# Side-chain swaps in a nanobody against ClpS

The target was the ATP-dependent Clp protease adapter protein ClpS from Verrucomicrobiota.

Target sequence: MTSSSTQSQEKQKVRTATPWSVIVYDDPVNLMAYVTMVLIKIFGYNKSKAETLMLEIHNAGKSIVWAGEKEKAELYVQQLHSYQLQASLEKAD

Starting nanobody (VHH), numbered sequentially: QLQLVESGGGLVQAGGSMRLSCAASRNVIGYSVGWHRQAPGKQRELVAKIFRGSTYYADSVKGRFTISRDNTKNTVYLQMNSLKVEDTAVYYCAAVDMGTGELYWGQGTQVTVSS

The predicted pose of the binder on its target:
């Protein structure tokens, strides 16, 4: 239907349309206010969004706190681990 | 400014034990203090942490490692038992201020577990 450059763009779109999720888990050591502060520091979220995610972690045991490209998701997981949060990477569906 | 100095690393045979120490330059009562490790070719991972008597352990070390602290010496310990070759890594002490999020790292100590 289209040129080779169009096919390359479609393959890139398919790869970017399957983002990776960064998941943070609850643990017995972390204070709720601390988790909120770390989410603000790492992701630049406003307080309201960070508190919503923190409450989901606390109440449901985990939350998807960010989604996007694999390499950036890996960097966010490393940053979260540096702040002693439990975090993992999962391919989003 | 907080300084952290790790000690106690070295060579040990599989099945052996080792105790790491993390000496802080001042009290760390308001800090969560943790041990991280980085094996060759791997990402750094949190192994254990302690804050006000609450502890957390990664599944890979649960039952084998114990974190503790002596506030009179400003020191946090990691007792490592039943060591495996897979535990070979540089071990880093880290402290995070639970009120401000300020994060401090030690320089690391090598632990090598031989078969």
């Amino acid at each position: 239907m289209t040129s080779s450059s169009t096919q390359s763009q479609e393959k890139q779109k398919v790869r970017t349309a399957t983002p990776w999720s960064v998941i943070v888990y609850d643990d017995p050591v972390n204070l709720m206010a601390y988790v909120t502060m770390v989410l603000i520091k790492i992701f630049g979220y406003n307080k309201s969004k960070a508190e919503t995610l923190m409450l989901e972690i606390h109440n449901a045991g985990k939350s998807i706190v960010w989604a996007g490209e694999k390499e950036k998701a890996e960097l966010y997981v490393q940053q979260l681990h540096s702040y002693q949060l439990q975090a993992s990477l999962e391919k989003a569906d | 400014q907080l300084q952290l100095v790790e000690s106690g690393g070295g060579l040990v045979q599989a099945g052996g034990s080792m105790r790491l120490s993390c000496a802080a330059s001042r009290n760390v009562i308001g800090y969560s203090v943790g041990w991280h490790r980085q094996a060759p070719g791997k990402q750094r991972e949190l192994v254990a942490k302690i804050f006000r008597g609450s502890t957390y352990y990664a599944d890979s070390v649960k039952g084998r490692f114990t974190i503790s602290r002596d506030n009179t010496k400003n020191t946090v310990y990691l007792q490592m038992n039943s060591l495996k070759v897979e535990d070979t890594a540089v071990y880093y002490c880290a402290a995070v201020d639970m009120g401000t999020g300020e994060l401090y790292w030690g320089q690391g100590t090598q632990v090598t577990v031989s078969s």

All structures and effects on binding described here came from computational prediction, and none was measured at the bench.

## Mutant 1

In the presence of p.Gly34Ser + p.Ser54Phe + p.Tyr56His, predicted binding appeared weaker than for the starting design, which remained the incumbent. Binder Gly34 had only grazed target Gln84, whereas serine packed against it and made a hydrogen bond. Binder Phe54 kept the contact with target Val29, and His56 reproduced the tyrosine's interactions with target Asp27 and Gln86. These contacts did not explain the loss.

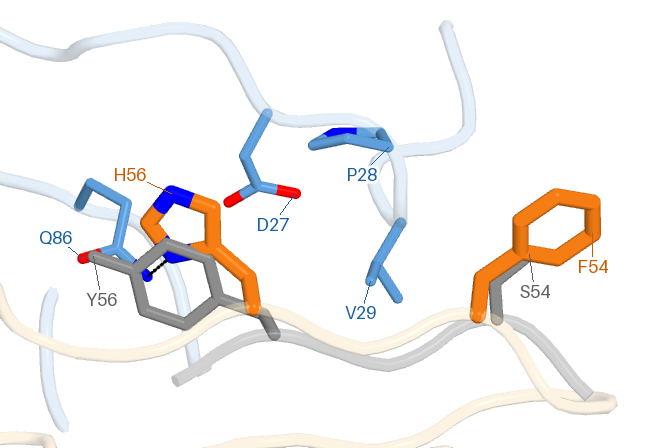
The p.Tyr56His and p.Ser54Phe swaps beside target Asp27, Pro28, Val29 and Gln86, with old side chains in gray, new ones in orange and target residues in blue. Only one of the repeated predictions is pictured each time, with dashes for its possible hydrogen bonds; only those that persist from model to model count as bonds in the text.

## Mutant 2

The p.Ser32Leu + p.Asp97Ile mutant was predicted to be strongly affinity-lowering. In CDR1, Ser32 had hydrogen-bonded to target Gln84 through both backbone and side chain, while Asp97 in CDR3 only brushed target Tyr34 and Met37. Leucine removed the hydroxyl, but the mutant could not be placed reliably on ClpS, and neither swap could be blamed alone.

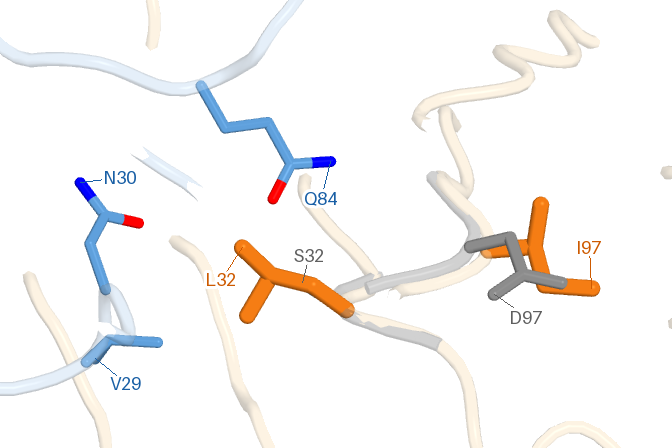
The p.Ser32Leu and p.Asp97Ile swaps overlaid on the incumbent's pose, with target Val29, Asn30 and Gln84.

## Mutant 3

When p.Gly34His + p.Met98Phe + p.Gly101Ile was set against the incumbent, its modelled binding was far inferior. Binder Met98 had rested on target Leu31 and Tyr34, and both glycines had made only glancing contact. No trustworthy complex emerged. All three swaps added bulk, so crowding was plausible, though its source was unclear.

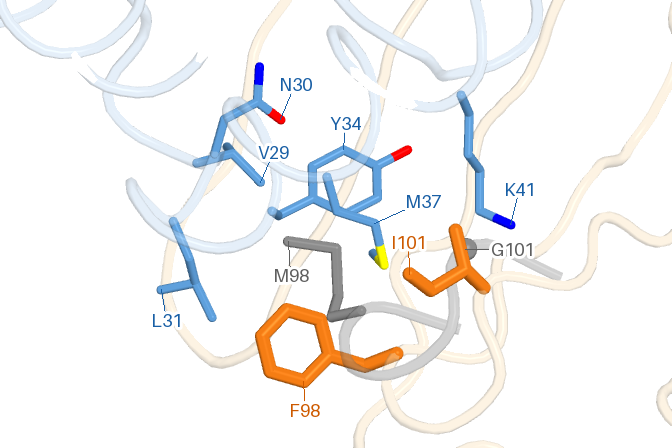
The p.Met98Phe and p.Gly101Ile swaps overlaid on the incumbent's pose, near target Leu31, Tyr34, Met37 and Lys41.

## Mutant 4

The p.Val96Trp swap yielded a binder expected to grip ClpS much less firmly. Val96 in CDR3 had sat against target Tyr34 and Gln84, and with tryptophan there the binding mode became uncertain. The likely reading was that a space suited to a small branched side chain could not take an indole ring.

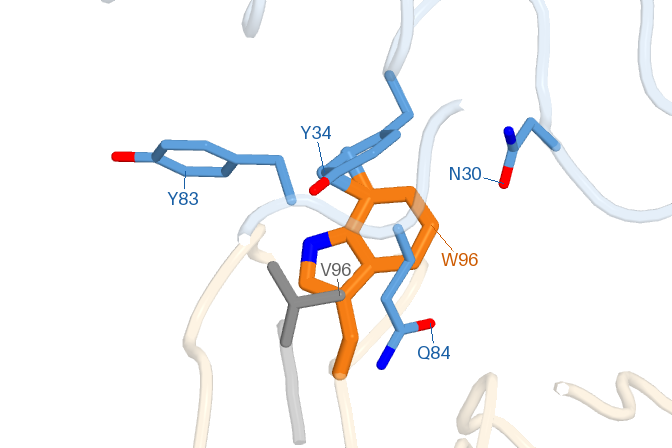
The p.Val96Trp swap among target Asn30, Tyr34, Tyr83 and Gln84.

## Mutant 5

As a result of p.Ala94Leu + p.Asp97Tyr + p.Leu103Glu, a great deal of predicted affinity was lost. In CDR3, the Ala94 backbone had hydrogen-bonded to target Gln84, and binder Leu103 had covered target Ser82 and Tyr83. Bulk beside that bond or a partly buried charge might have been costly, but there was no dependable pose in which to check either idea.

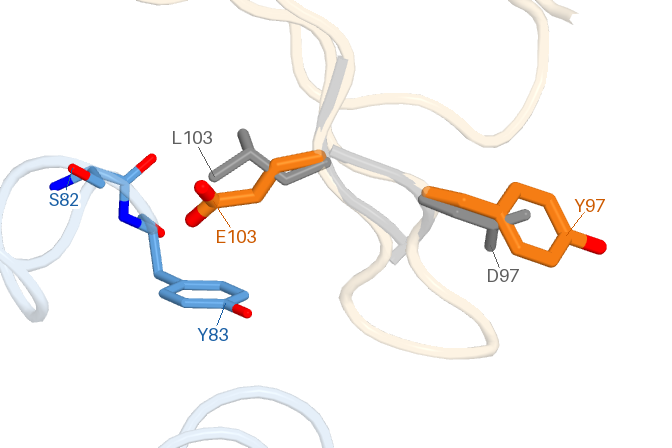
The p.Leu103Glu and p.Asp97Tyr swaps overlaid on the incumbent's pose, with target Ser82 and Tyr83.

## Mutant 6

For p.Tyr56Phe, the computed effect on binding was about neutral, and the incumbent stayed. This CDR2 ring still lay against target Asp27 and Gln86, although the hydrogen bond to Gln86 went with the hydroxyl. That bond apparently contributed little, perhaps because water could replace it.

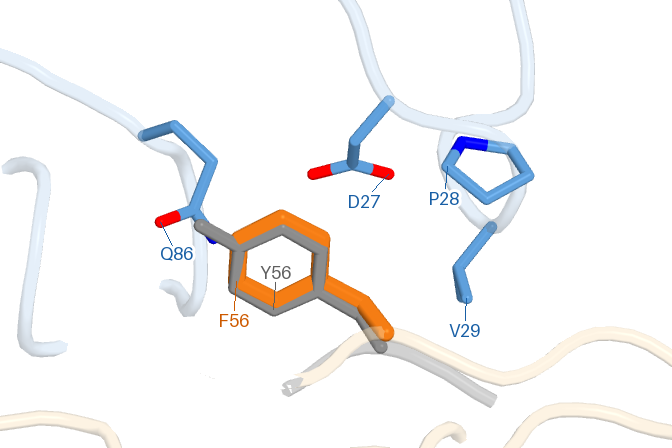
The p.Tyr56Phe swap beside target Asp27, Pro28, Val29 and Gln86.

## Mutant 7

With p.Gly34Glu present, modelled binding appeared greatly diminished. The binder's glycine had lain close to target Gln84, and the glutamate mutant found no convincing placement. Serine and histidine here had also been part of losing mutants, so this isolated swap suggested little room for a side chain, particularly a charged one.

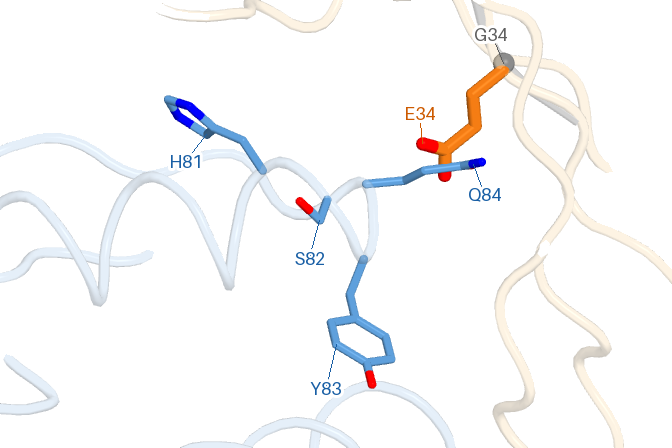
The p.Gly34Glu swap overlaid on the incumbent's pose, with target His81, Ser82, Tyr83 and Gln84.

## Mutant 8

The prediction classed p.Val96His as severely affinity-lowering. Valine's fit against target Tyr34 and Gln84 again gave way to an unreliable complex. Histidine is smaller and more polar than tryptophan, yet both rings failed, implying that this binder position preferred a compact aliphatic group.

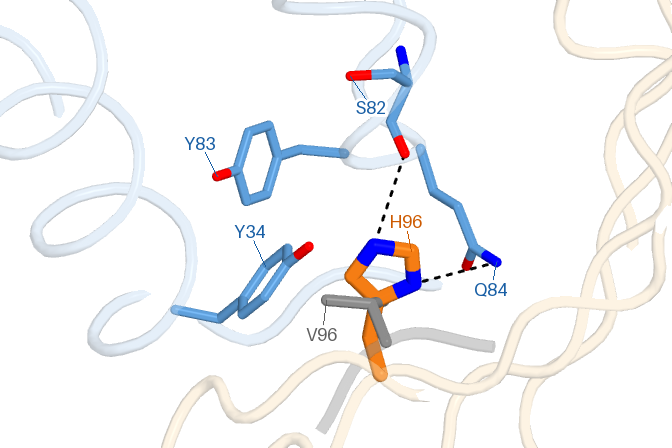
The p.Val96His swap among target Tyr34, Ser82, Tyr83 and Gln84.

## Mutant 9

Set against the incumbent, p.Thr100Tyr + p.Gly101Val showed inferior predicted binding. Binder Thr100 had skimmed target Met37 and Lys41, whereas tyrosine found no lasting partner. Binder Val101 packed against target Tyr34, Met37, Val38, Lys41 and Tyr83, a surface glycine had hardly reached. The added packing did not account for the decline, and the two swaps' effects could not be separated.

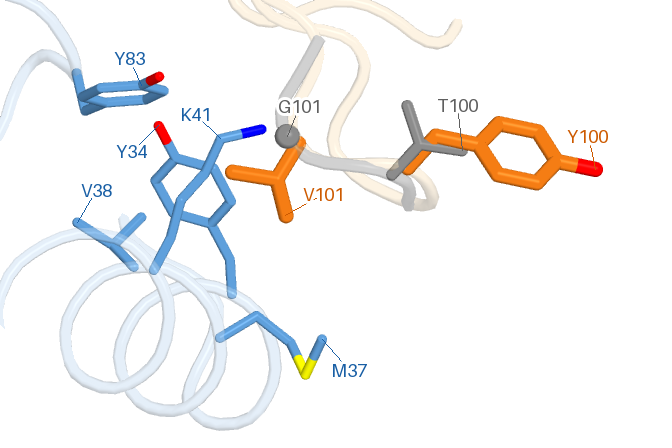
The p.Gly101Val and p.Thr100Tyr swaps with target Tyr34, Met37, Val38, Lys41 and Tyr83.

## Mutant 10

Combining p.Gly34Thr + p.Asp97Trp + p.Gly101Ile gave a binder predicted to hold the target far less firmly. All three original residues had touched ClpS only lightly, and the mutant had no credible docked arrangement. Filling binder position 34 was again a suspect, though the CDR3 swaps could also have contributed.

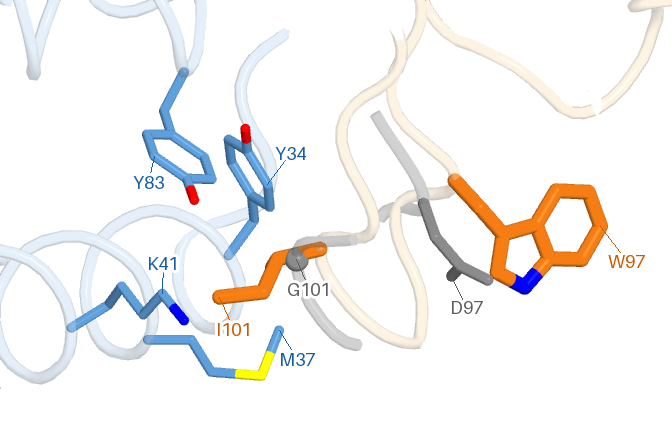
The p.Gly101Ile and p.Asp97Trp swaps with target Tyr34, Met37, Lys41 and Tyr83.

## Mutant 11

Following p.Lys49Arg, computed affinity fell sharply. Lys49 in CDR2 had formed a salt bridge with target Asp27 and hydrogen bonds to target Asn30 and the Gln84 backbone. Arginine kept the salt bridge and the packing against target Val29 and Gln84, but lost those hydrogen bonds. Elsewhere, binder Tyr56 lost its bond to target Gln86, and binder Val96 gained contact with target Tyr83. Charge alone seemed insufficient: lysine's compact ammonium group probably fitted a polar site that the broad, flat guanidinium could not.

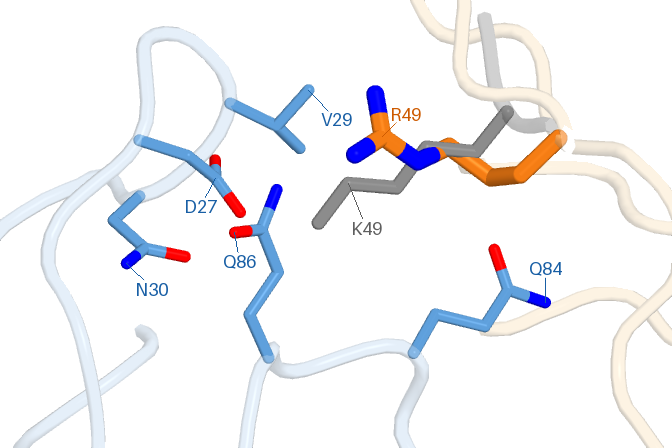
The p.Lys49Arg swap among target Asp27, Val29, Asn30, Gln84 and Gln86.

## Mutant 12

For p.Leu103Gln, the predicted effect on binding was favorable, and this mutant became the incumbent. Glutamine preserved leucine's packing against target Ser82 and Tyr83 while adding hydrogen bonds to the side chain and backbone of Ser82. Binder Val96 also reached target Tyr83. The neutral amide presumably satisfied polar groups at the end of this target helix while still covering its surface.

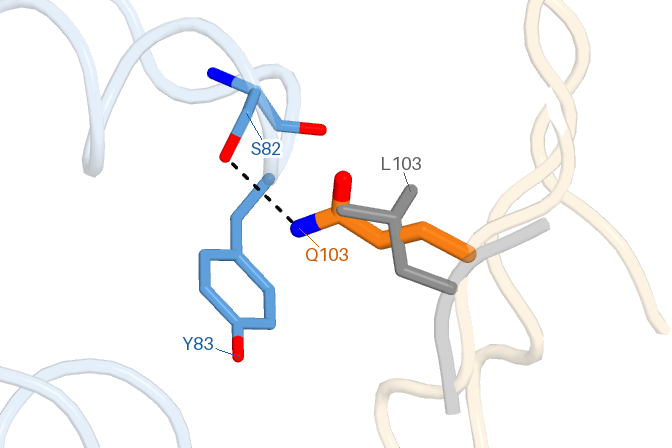
The p.Leu103Gln swap beside target Ser82 and Tyr83.

## Mutant 13

In the presence of p.Ser32Ile + p.Tyr56Ser + p.Gly101Leu, modelled binding appeared enhanced, and all three swaps joined Gln103 in the incumbent. Binder Leu101 covered the largely hydrophobic helical patch of target Tyr34, Met37, Val38, Lys41 and Tyr83. Binder Ile32 traded serine's side-chain hydrogen bond for packing against target Tyr34 and Gln84, keeping the backbone bond. Binder Ser56 still touched target Asp27 but let go of Gln86.

In the binder's framework, His36 gained a hydrogen bond to target Gln84, while Gln43 leaned on target Glu74 and bonded to its backbone. Burial of nonpolar surface was a likely benefit, although this mutant alone could not apportion the credit.

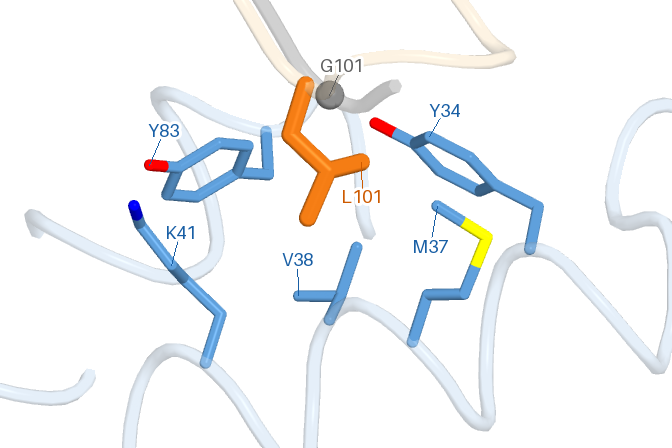
The p.Gly101Leu swap with target Tyr34, Met37, Val38, Lys41 and Tyr83.

## Mutant 14

The reversion p.Leu101Gly was predicted to be strongly affinity-lowering, so leucine stayed. Glycine left only faint contact with target Met37, Lys41 and Tyr83. Binder Ile32 also lost its backbone bond to target Gln84, and binder Gln43 came away from target Glu74. This isolated Leu101 as a major contributor, probably because it both covered the patch and steadied the wider interface.

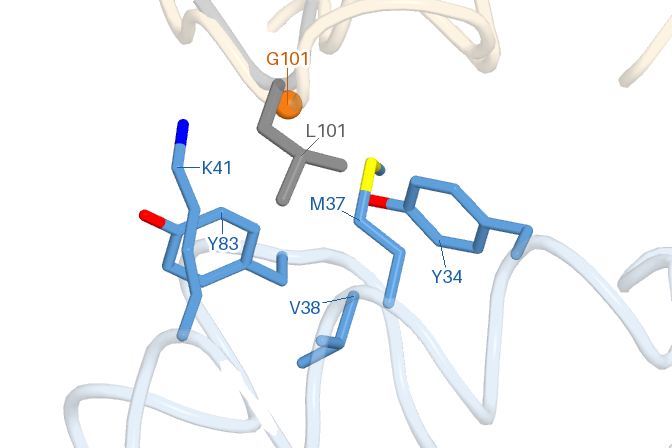
The p.Leu101Gly swap with target Tyr34, Met37, Val38, Lys41 and Tyr83.

## Mutant 15

When p.Gln103Pro was compared with the incumbent, its computed binding was inferior, and glutamine was retained. Proline still touched target Tyr83 but neither packed against nor hydrogen-bonded to Ser82. Binder Leu101 lost target Val38 and Tyr83, and binder Ile32 lost its backbone bond to target Gln84. A new bond from the binder's Arg44 backbone to target His81 did not compensate. Proline lacks a hydrogen-bond donor, and its rigid ring may also have shifted CDR3.

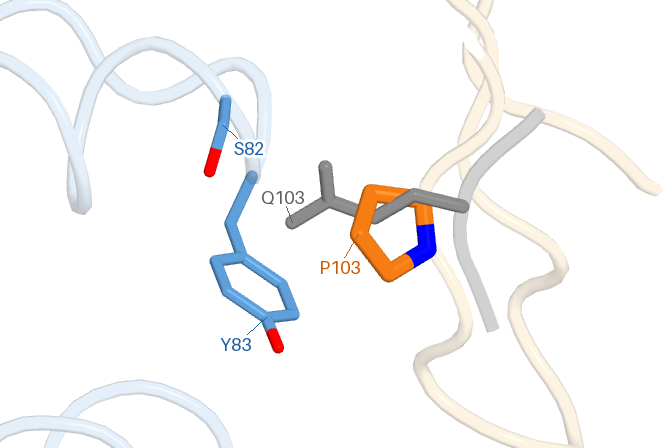
The p.Gln103Pro swap beside target Ser82 and Tyr83.

## Mutant 16

The pair p.Ile32Leu + p.Ser56Tyr yielded a binder expected to grip less firmly, and neither swap was kept. Binder Leu32 made the same contacts as isoleucine, and Tyr56 regained packing against target Gln86. Elsewhere, binder His36 lost its bond to target Gln84 while the binder's Gly34 backbone gained one, and binder Gln43 exchanged its hold on target Glu74 for a bond to Gln78. This suggested a subtle reseating but offered no clear cause for the loss.

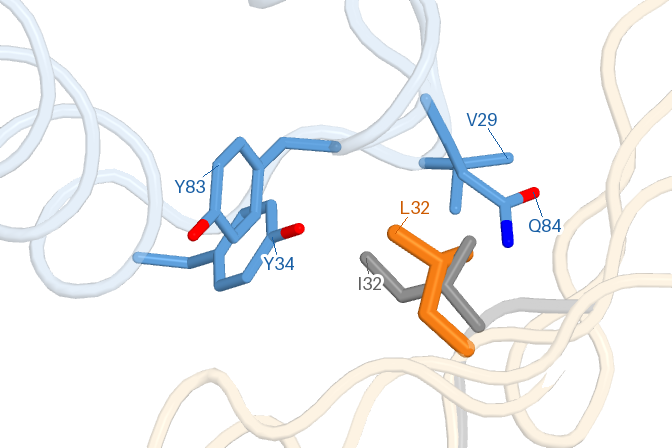
The p.Ile32Leu swap among target Val29, Tyr34, Tyr83 and Gln84.

## Mutant 17

As a result of p.Gly30Asp + p.Met98Val, predicted affinity was gained, and both swaps entered the incumbent. Position 30 in CDR1 had no persistent target contact before or after. Binder Val98 rested on target Leu31 and Tyr34 as methionine had, and binder Gln43 lost its packing against target Glu74. The contacts left the gain unexplained, though a less flexible side chain at 98 or an indirect effect on CDR1 might have helped.

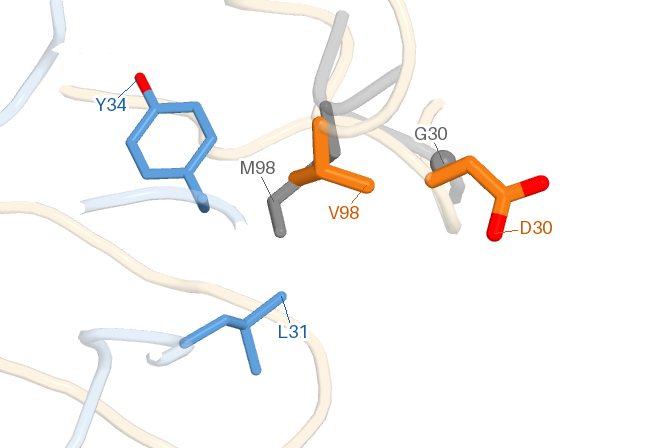
The p.Met98Val and p.Gly30Asp swaps with target Leu31 and Tyr34.

## The resulting design

Mutant 17 was the best design overall, with far better predicted binding than the starting nanobody and a confidently modelled interface. It carried p.Gly30Asp + p.Ser32Ile + p.Tyr56Ser + p.Met98Val + p.Gly101Leu + p.Leu103Gln.

Final sequence: QLQLVESGGGLVQAGGSMRLSCAASRNVIDYIVGWHRQAPGKQRELVAKIFRGSTSYADSVKGRFTISRDNTKNTVYLQMNSLKVEDTAVYYCAAVDVGTLEQYWGQGTQVTVSS

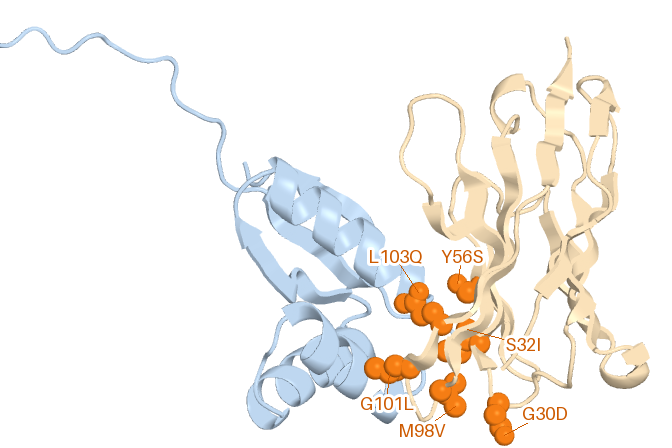
The whole final complex, with the target in pale blue, the binder in pale orange and side chains that differ from the start as orange spheres.

## What ClpS wanted from a binder

The predictions favored a polar network centered on target Gln84, which was hydrogen-bonded by binder His36, Lys49 and the backbones of Ile32 and Ala94. Binder Lys49 also tied in target Asp27 and Asn30. Beside this network, the best-supported improvements were leucine at binder position 101, covering the patch around target Met37, Val38 and Tyr83, and glutamine at binder position 103, bonding to target Ser82.

Around target Tyr34, the favored design used branched aliphatic side chains: binder Ile32, Val96 and Val98. Of these, only position 96 was tested alone. The hydroxyl of binder Tyr56 appeared dispensable, while Ser56 and Asp30 came along with other swaps and had no demonstrated benefit of their own.

On the binder, the predictions disfavored rings at 96, arginine at 49, proline at 103 and a return to glycine at 101. Every mutant that replaced binder Gly34 also lost ground, although only glutamate was tried in isolation. Overall, they favored leaving the close fit around target Gln84 uncrowded while adding nonpolar cover and neutral hydrogen bonds on the neighboring helices.